The target was the HTH-type transcriptional regulator SarZ.

Target sequence: MSSQHPHLTDQLCFAIYNSNRLLNQFYKKSLSPFGLTYTQYLVLLALWEKNGQSLQALGQKLNLASNTLTPLLRRLEDKGLLMRLRPEKDQRQLIVQLTDRGEKLQEEVEKVLNSCLSEVTFFSADKLRDMIKDQQDLAKALKEQN

Starting minibinder: SQAERDARYREFMRRAFELDQRVRSGELSGREAEERVRRLARRVFGPDAYRDAAEALEQAAADPGRELTKREQALKAYYYYVNKFRRQ

In silico complex, binder last:
Amino acid sequence: MSSQHPHLTDQLCFAIYNSNRLLNQFYKKSLSPFGLTYTQYLVLLALWEKNGQSLQALGQKLNLASNTLTPLLRRLEDKGLLMRLRPEKDQRQLIVQLTDRGEKLQEEVEKVLNSCLSEVTFFSADKLRDMIKDQQDLAKALKEQN
Amino acid sequence: SQAERDARYREFMRRAFELDQRVRSGELSGREAEERVRRLARRVFGPDAYRDAAEALEQAAADPGRELTKREQALKAYYYYVNKFRRQ
């Protein structure tokens, strides 16, 4: 490292940028057999955790604007993985519900992704948990600055 | 038994999805698919199937953390498909 200026590889911002880019490439490859993008996978993760969420709740959970989320939902709906429902008493509400196929897909995707990630990282479960905690702490701190 | 009822609800959802595929392929009209899904729903849920489906959707929306029964899932699917077929 230089005596006055840290190298690019010493910068947290670059470490996060590069890791995110490589993680996206990894998931793109791993999700290809399912015809899913990484962002579509994140939508499914949120629904597998809590099915039947409103569009607004799902957007808030994923930090996605409605104009970004709506095309993703439509694509997943066209694949038969979810339904978009409008209750009769409140047509402004859009409820997103997994189909049976969408629910059953969870095990198939998790099996593939757990296998692939295990093969390339060699991280212990404890290390991975700590890494996730650190990222969550960073995100919380940055969100409080907005 | 509960397992037998749940199997019936899963079968309803499977058959409703298949009707949608046949509409998308052009094999069935939306009107034909609506008639078929309504007839199926009457056998599975009884004569008030649509009212029950609308109520299931409202009840689920009022408590989004609650895990849905298989019946509730199937009723929400009925609501989705019958309205989708009407629009086609």

All structures and all effects of sequence changes described here were computed, not measured.

The first variant put isoleucine in place of the binder's Leu57 and phenylalanine in place of its Tyr79. Leu57, in helix 3, had rested on the target's Leu85 and Pro87. Tyr79, in helix 4, had lain against target Glu88 and hydrogen-bonded to the backbone of Arg86 and Glu88. Predicted binding was far worse than that of the starting design, which remained the incumbent. No reliable pose emerged, and either the altered branching or the missing hydroxyl could have been responsible.

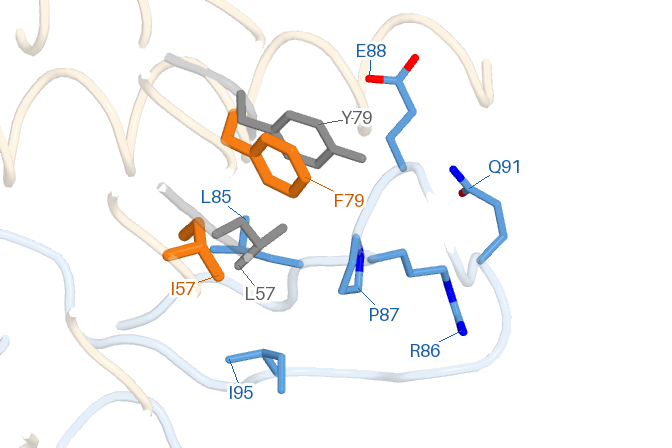
Isoleucine in place of Leu57 and phenylalanine in place of Tyr79 near target Leu85, Pro87 and Glu88, with old side chains gray, new ones orange and target residues blue. In every panel, a dashed line is a polar contact in that particular model; the text counts only contacts that most of the models share.

Next came glutamate in place of Lys70 and arginine in place of Tyr80, both in the binder's helix 4. Lys70 had formed a salt bridge with target Glu103, while Tyr80 had covered target Met83, Arg84, Leu85 and Glu77, hydrogen-bonding to the last. The modelled hold became far looser. The binder's placement was uncertain, but charge repulsion at Glu103 and loss of the broad aromatic contact were both plausible causes.

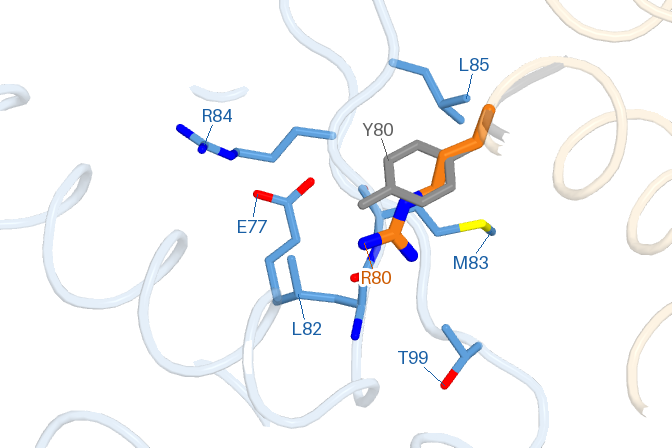
Arginine in place of Tyr80, overlaid on the incumbent's pose, near target Glu77, Met83, Arg84 and Leu85.

The same salt-bridging lysine and aromatic ring were then exchanged for small residues, with glycine in place of Lys70 and valine in place of Tyr80. This rendered the binder far less potent in the prediction, again without a dependable pose. Since neither swap introduced a charge, simply losing the original side chains seemed enough to do harm.

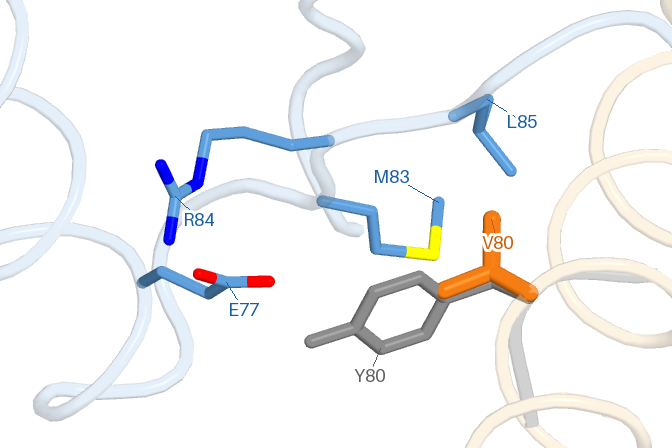
Valine in place of Tyr80, overlaid on the incumbent's pose, near target Glu77, Met83, Arg84 and Leu85.

Another variant had threonine in place of Phe17, which had leaned from helix 1 onto target Arg101, and alanine in place of Leu57, the contact for target Leu85 and Pro87. Computed binding was far worse than the incumbent's. The complex could not be placed with confidence. Both swaps removed nonpolar bulk, and their effects could not be separated.

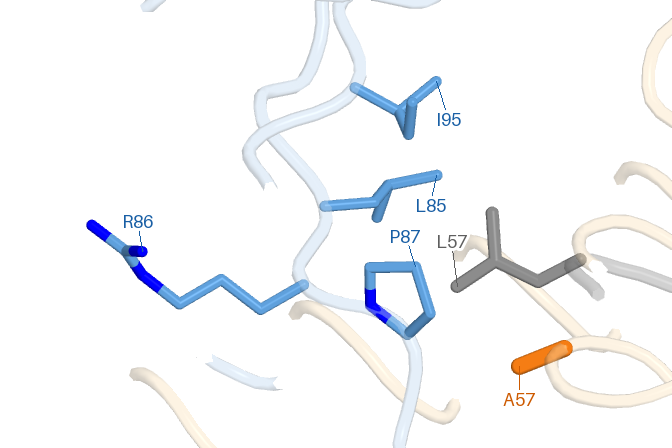
Alanine in place of Leu57 beside target Leu85, Pro87 and Ile95.

Glutamine in place of Lys76 was paired with threonine in place of Tyr80. Lys76, in helix 4, had touched target Leu85 and Gln97 and hydrogen-bonded to the latter, while Tyr80 had spanned target Glu77 and Met83 through Leu85. The predicted hold was looser, with no trustworthy pose. Tyr80 had now been replaced in three weaker variants, suggesting that its ring mattered, although it was never changed alone.

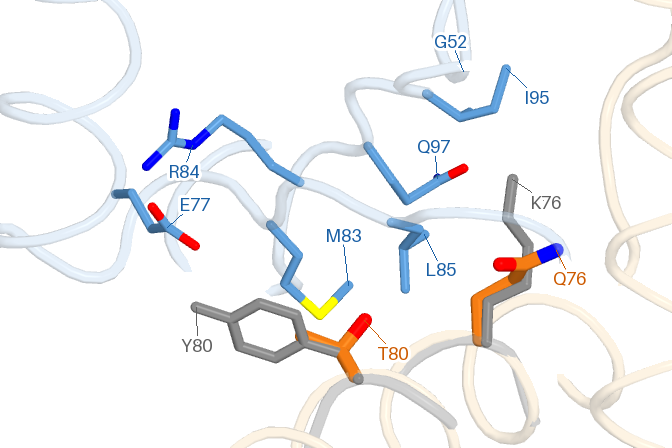
Glutamine in place of Lys76 and threonine in place of Tyr80, overlaid on the incumbent's pose, near target Glu77, Met83, Leu85 and Gln97.

Glutamate in place of Gln21, a helix 1 residue without a lasting target contact, came with phenylalanine in place of Tyr79, the partner of the target's Arg86 and Glu88 backbone. The pair rendered the binder far more potent in the prediction, and this variant became the incumbent. Glu21 formed a salt bridge with target Arg101, while Phe79 still lay against Glu88 without hydrogen bonding. Binder Phe17, Glu58 and Gln73 also gained contacts. The new charge pair was the likeliest explanation, though it was not isolated.

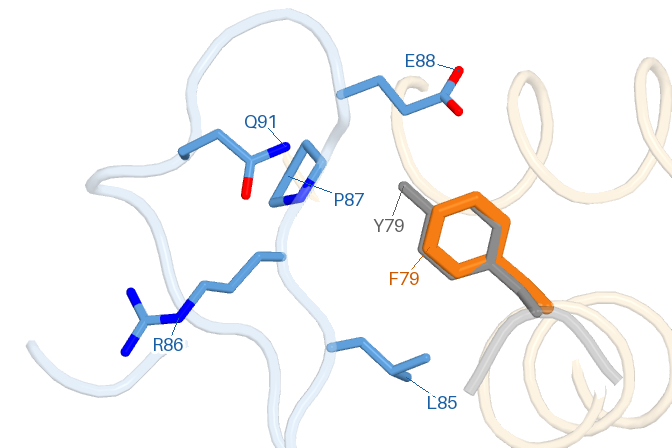
Phenylalanine in place of Tyr79 beside target Arg86, Pro87 and Glu88.

On that background, leucine in place of Lys76 was combined with tyrosine in place of Phe79. The lysine had touched target Leu85 and Gln97, and the phenylalanine only Glu88. Predicted binding was better than the incumbent's, so both swaps were carried forward along with Glu21. Leu76 gave up Gln97 but kept Leu85. The restored Tyr79 also reached Leu85 and hydrogen-bonded to Glu88. A more nonpolar surround for Leu85, the regained hydroxyl, or both may have helped.

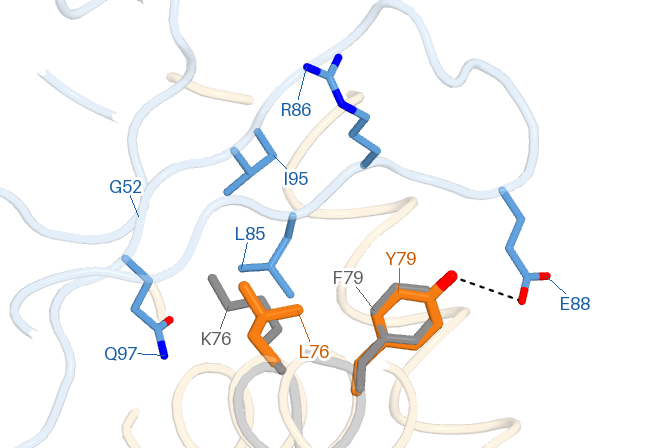
Leucine in place of Lys76 and tyrosine in place of Phe79 near target Leu85, Glu88 and Gln97.

The next swaps were glycine in place of Phe17, which by then lay across target Thr99, Asp100 and Arg101, and tryptophan in place of Tyr79, which contacted target Leu85 and Glu88. The modelled hold was neither tighter nor looser, and the incumbent stayed. Gly17 made no regular contact, and Trp79 kept only Leu85. The lost contacts did not explain the even result, which suggested that Phe17 was dispensable in this background.

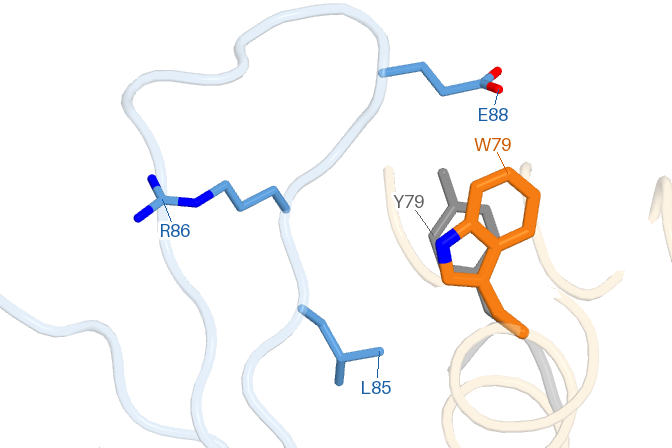
Tryptophan in place of Tyr79 beside target Leu85, Arg86 and Glu88.

Glutamine in place of Glu58 accompanied histidine in place of Tyr81. Glu58, in helix 3, had touched target Pro87 and Lys89 and hydrogen-bonded to the backbone of Glu88 and Lys89. Tyr81, in helix 4, had rested on target Met83. The swaps left the binder less potent in the prediction. Gln58 retained only Lys89, His81 had no consistent partner, and helix 1 lost contacts with target Thr99 and Asp100. A smaller, more polar ring may have suited the methionine poorly.

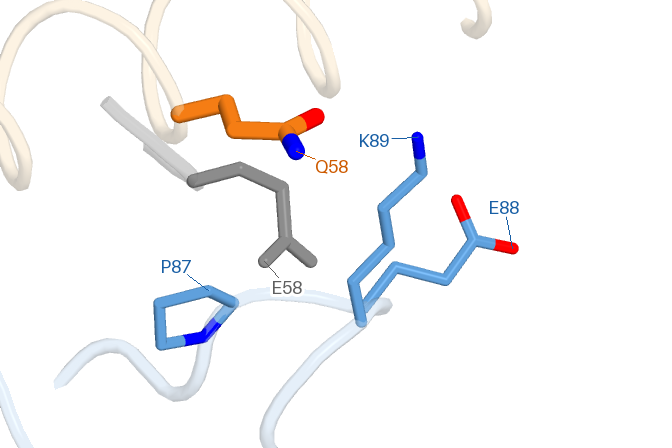
Glutamine in place of Glu58 beside target Pro87, Glu88 and Lys89.

Serine in place of Leu76 and tryptophan in place of Tyr81 altered the residues resting on target Leu85 and Met83, respectively. Computed binding was worse than the incumbent's. Trp81 still covered Met83, but Ser76 only grazed Leu85 and Gln97. The short, polar serine was thus the likelier cause, though the bulkier ring could have contributed.

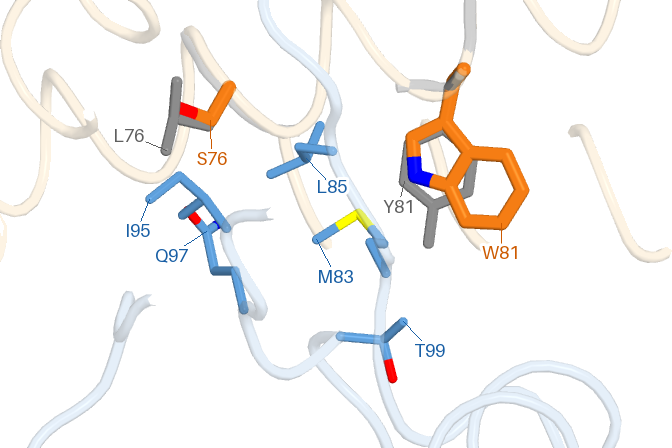
Serine in place of Leu76 and tryptophan in place of Tyr81 near target Met83, Leu85 and Gln97.

A further variant carried valine in place of Leu57, which had reached target Leu85, Pro87 and Ile95, and lysine in place of the binder's Ala77, which had sat against target Met83. The predicted hold loosened. Lys77 kept Met83, but Val57 reached only Pro87, and helix 1 again lost contacts. Valine was probably too short to span this nonpolar patch, although the added charge beside Met83 could also have mattered.

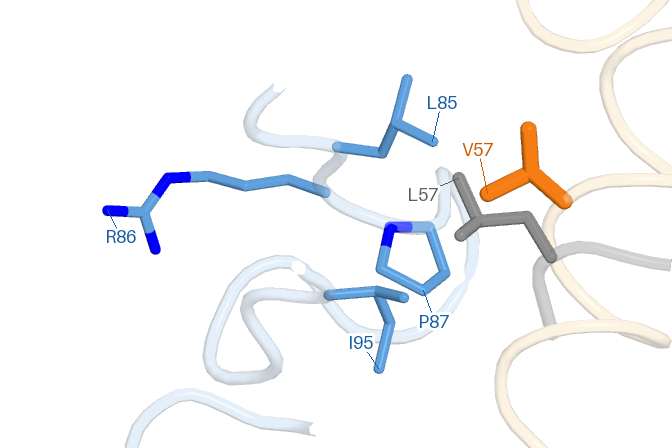
Valine in place of Leu57 beside target Leu85, Pro87 and Ile95.

Methionine in place of Leu57, on that same patch, was tried with arginine in place of Lys70, which only brushed target Glu103 in the incumbent. The binder was predicted to be neither more nor less potent, and neither swap was kept. Met57 held all three of leucine's partners and added target Arg86, and Arg70 formed a salt bridge with Glu103, but binder Glu58 and Ala61 lost contacts. Position 57 seemed to accept a long chain, whereas short or beta-branched ones had appeared only in weaker variants.

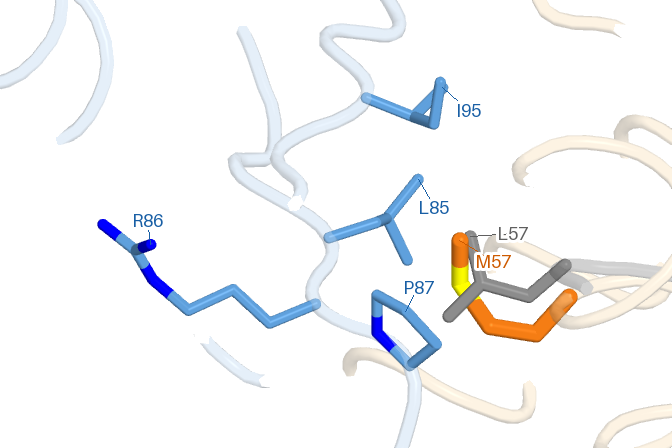
Methionine in place of Leu57 beside target Leu85, Arg86, Pro87 and Ile95.

Glutamine was then put in place of both Phe17, which covered target Thr99 through Arg101, and Glu58, which gripped the target loop from Pro87 to Lys89. Modelled binding was on par with the incumbent's, so the incumbent stood. Gln17 hydrogen-bonded to target Thr99 and the backbone of Gly80, Asp100 and Arg101, while Gln58 again touched only Lys89. Either the new bonds offset that loss, or Glu58 mattered little and His81 had caused the earlier decline.

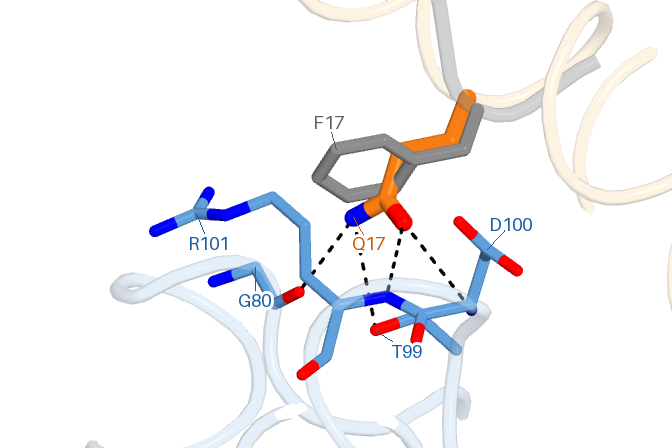
Glutamine in place of Phe17 beside target Gly80, Thr99, Asp100 and Arg101.

Proline in place of Ala54, a helix 3 residue with no stable target contact, was joined by histidine in place of Lys70, at the edge of target Glu103. The computed hold was far looser. Neither new residue engaged the target steadily, and binder Tyr79 lost its Leu85 contact and Glu88 hydrogen bond. Proline lacks the amide hydrogen that a helix needs and may have distorted helix 3, though the loss of positive charge at position 70 could not be excluded.

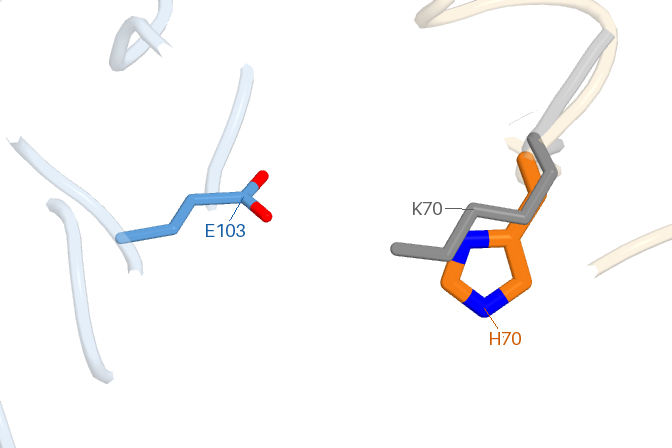
Histidine in place of Lys70 near target Glu103.

Asparagine in place of Asp6, a helix 1 residue that did not engage the target, came with valine in place of Ala61, which touched target Pro87 and Ile95 from helix 3. These swaps left predicted potency about the same and were not retained. Asn6 made no lasting contact. Val61 added target Gln93, while binder Glu58 traded its Pro87 contact and backbone hydrogen bonds for a salt bridge with Lys89. The extra bulk apparently fitted without any net benefit.

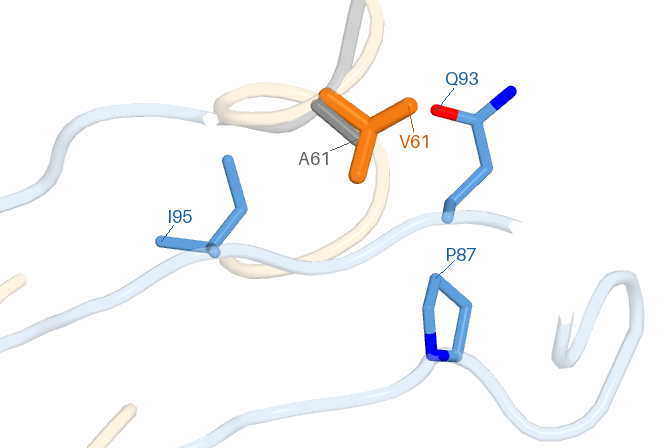
Valine in place of Ala61 beside target Pro87, Gln93 and Ile95.

Aspartate in place of Gln73 was combined with phenylalanine in place of Tyr79. Gln73, in helix 4, had lain against target Gln97 and hydrogen-bonded to it through its own backbone, while Tyr79 had contacted target Leu85 and Glu88. Predicted binding was far worse than the incumbent's. Asp73 still bonded to Gln97 but brought a negative charge close to target Glu103, and Phe79 kept only its packing against Glu88. Because Phe79 had also appeared in a much improved variant, repulsion was the stronger suspect.

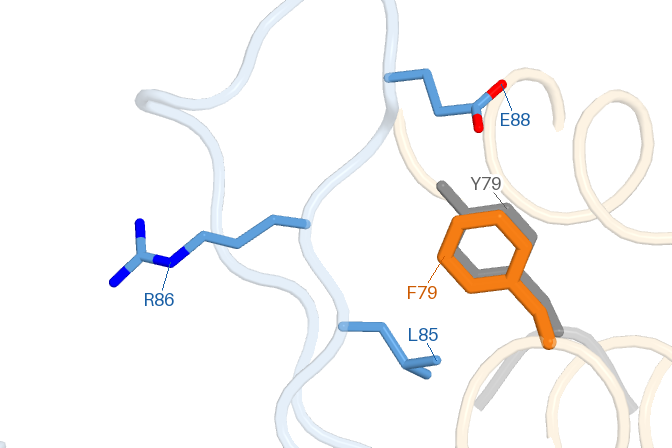
Phenylalanine in place of Tyr79 beside target Leu85, Arg86 and Glu88.

The best design overall differed from the start only by glutamate in place of Gln21 and leucine in place of Lys76. It was predicted to bind far better than the starting design, with a confidently modelled interface.

Final sequence: SQAERDARYREFMRRAFELDERVRSGELSGREAEERVRRLARRVFGPDAYRDAAEALEQAAADPGRELTKREQALLAYYYYVNKFRRQ

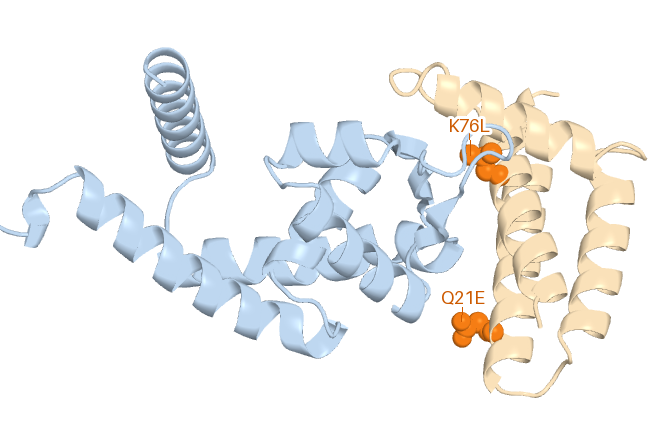
The final complex, with the target pale blue, the binder pale orange and the side chains that differ from the start as orange spheres.

On SarZ, the predictions favored nonpolar cover for the target's Met83, Leu85, Pro87 and Ile95. The binder supplied it with leucine or methionine at 57, leucine at 76, alanine or valine at 61, and tyrosine at 80 and 81, with Tyr80 also hydrogen-bonding to target Glu77. Position 79 tolerated several aromatic rings, but only tyrosine hydrogen-bonded to target Glu88. Around this core, the predictions favored glutamate at 21 facing target Arg101, and lysine or arginine at 70 with neutral glutamine at 73 near target Glu103. Position 17 was permissive in the improved background, and glutamine at 58 gave mixed results.

Because every swap was tested in a pair, the warnings remained inferences. The predictions disfavored acidic residues near target Glu103, short or beta-branched side chains at binder position 57, small polar ones at 76, loss of the ring at 80, and proline within helix 3.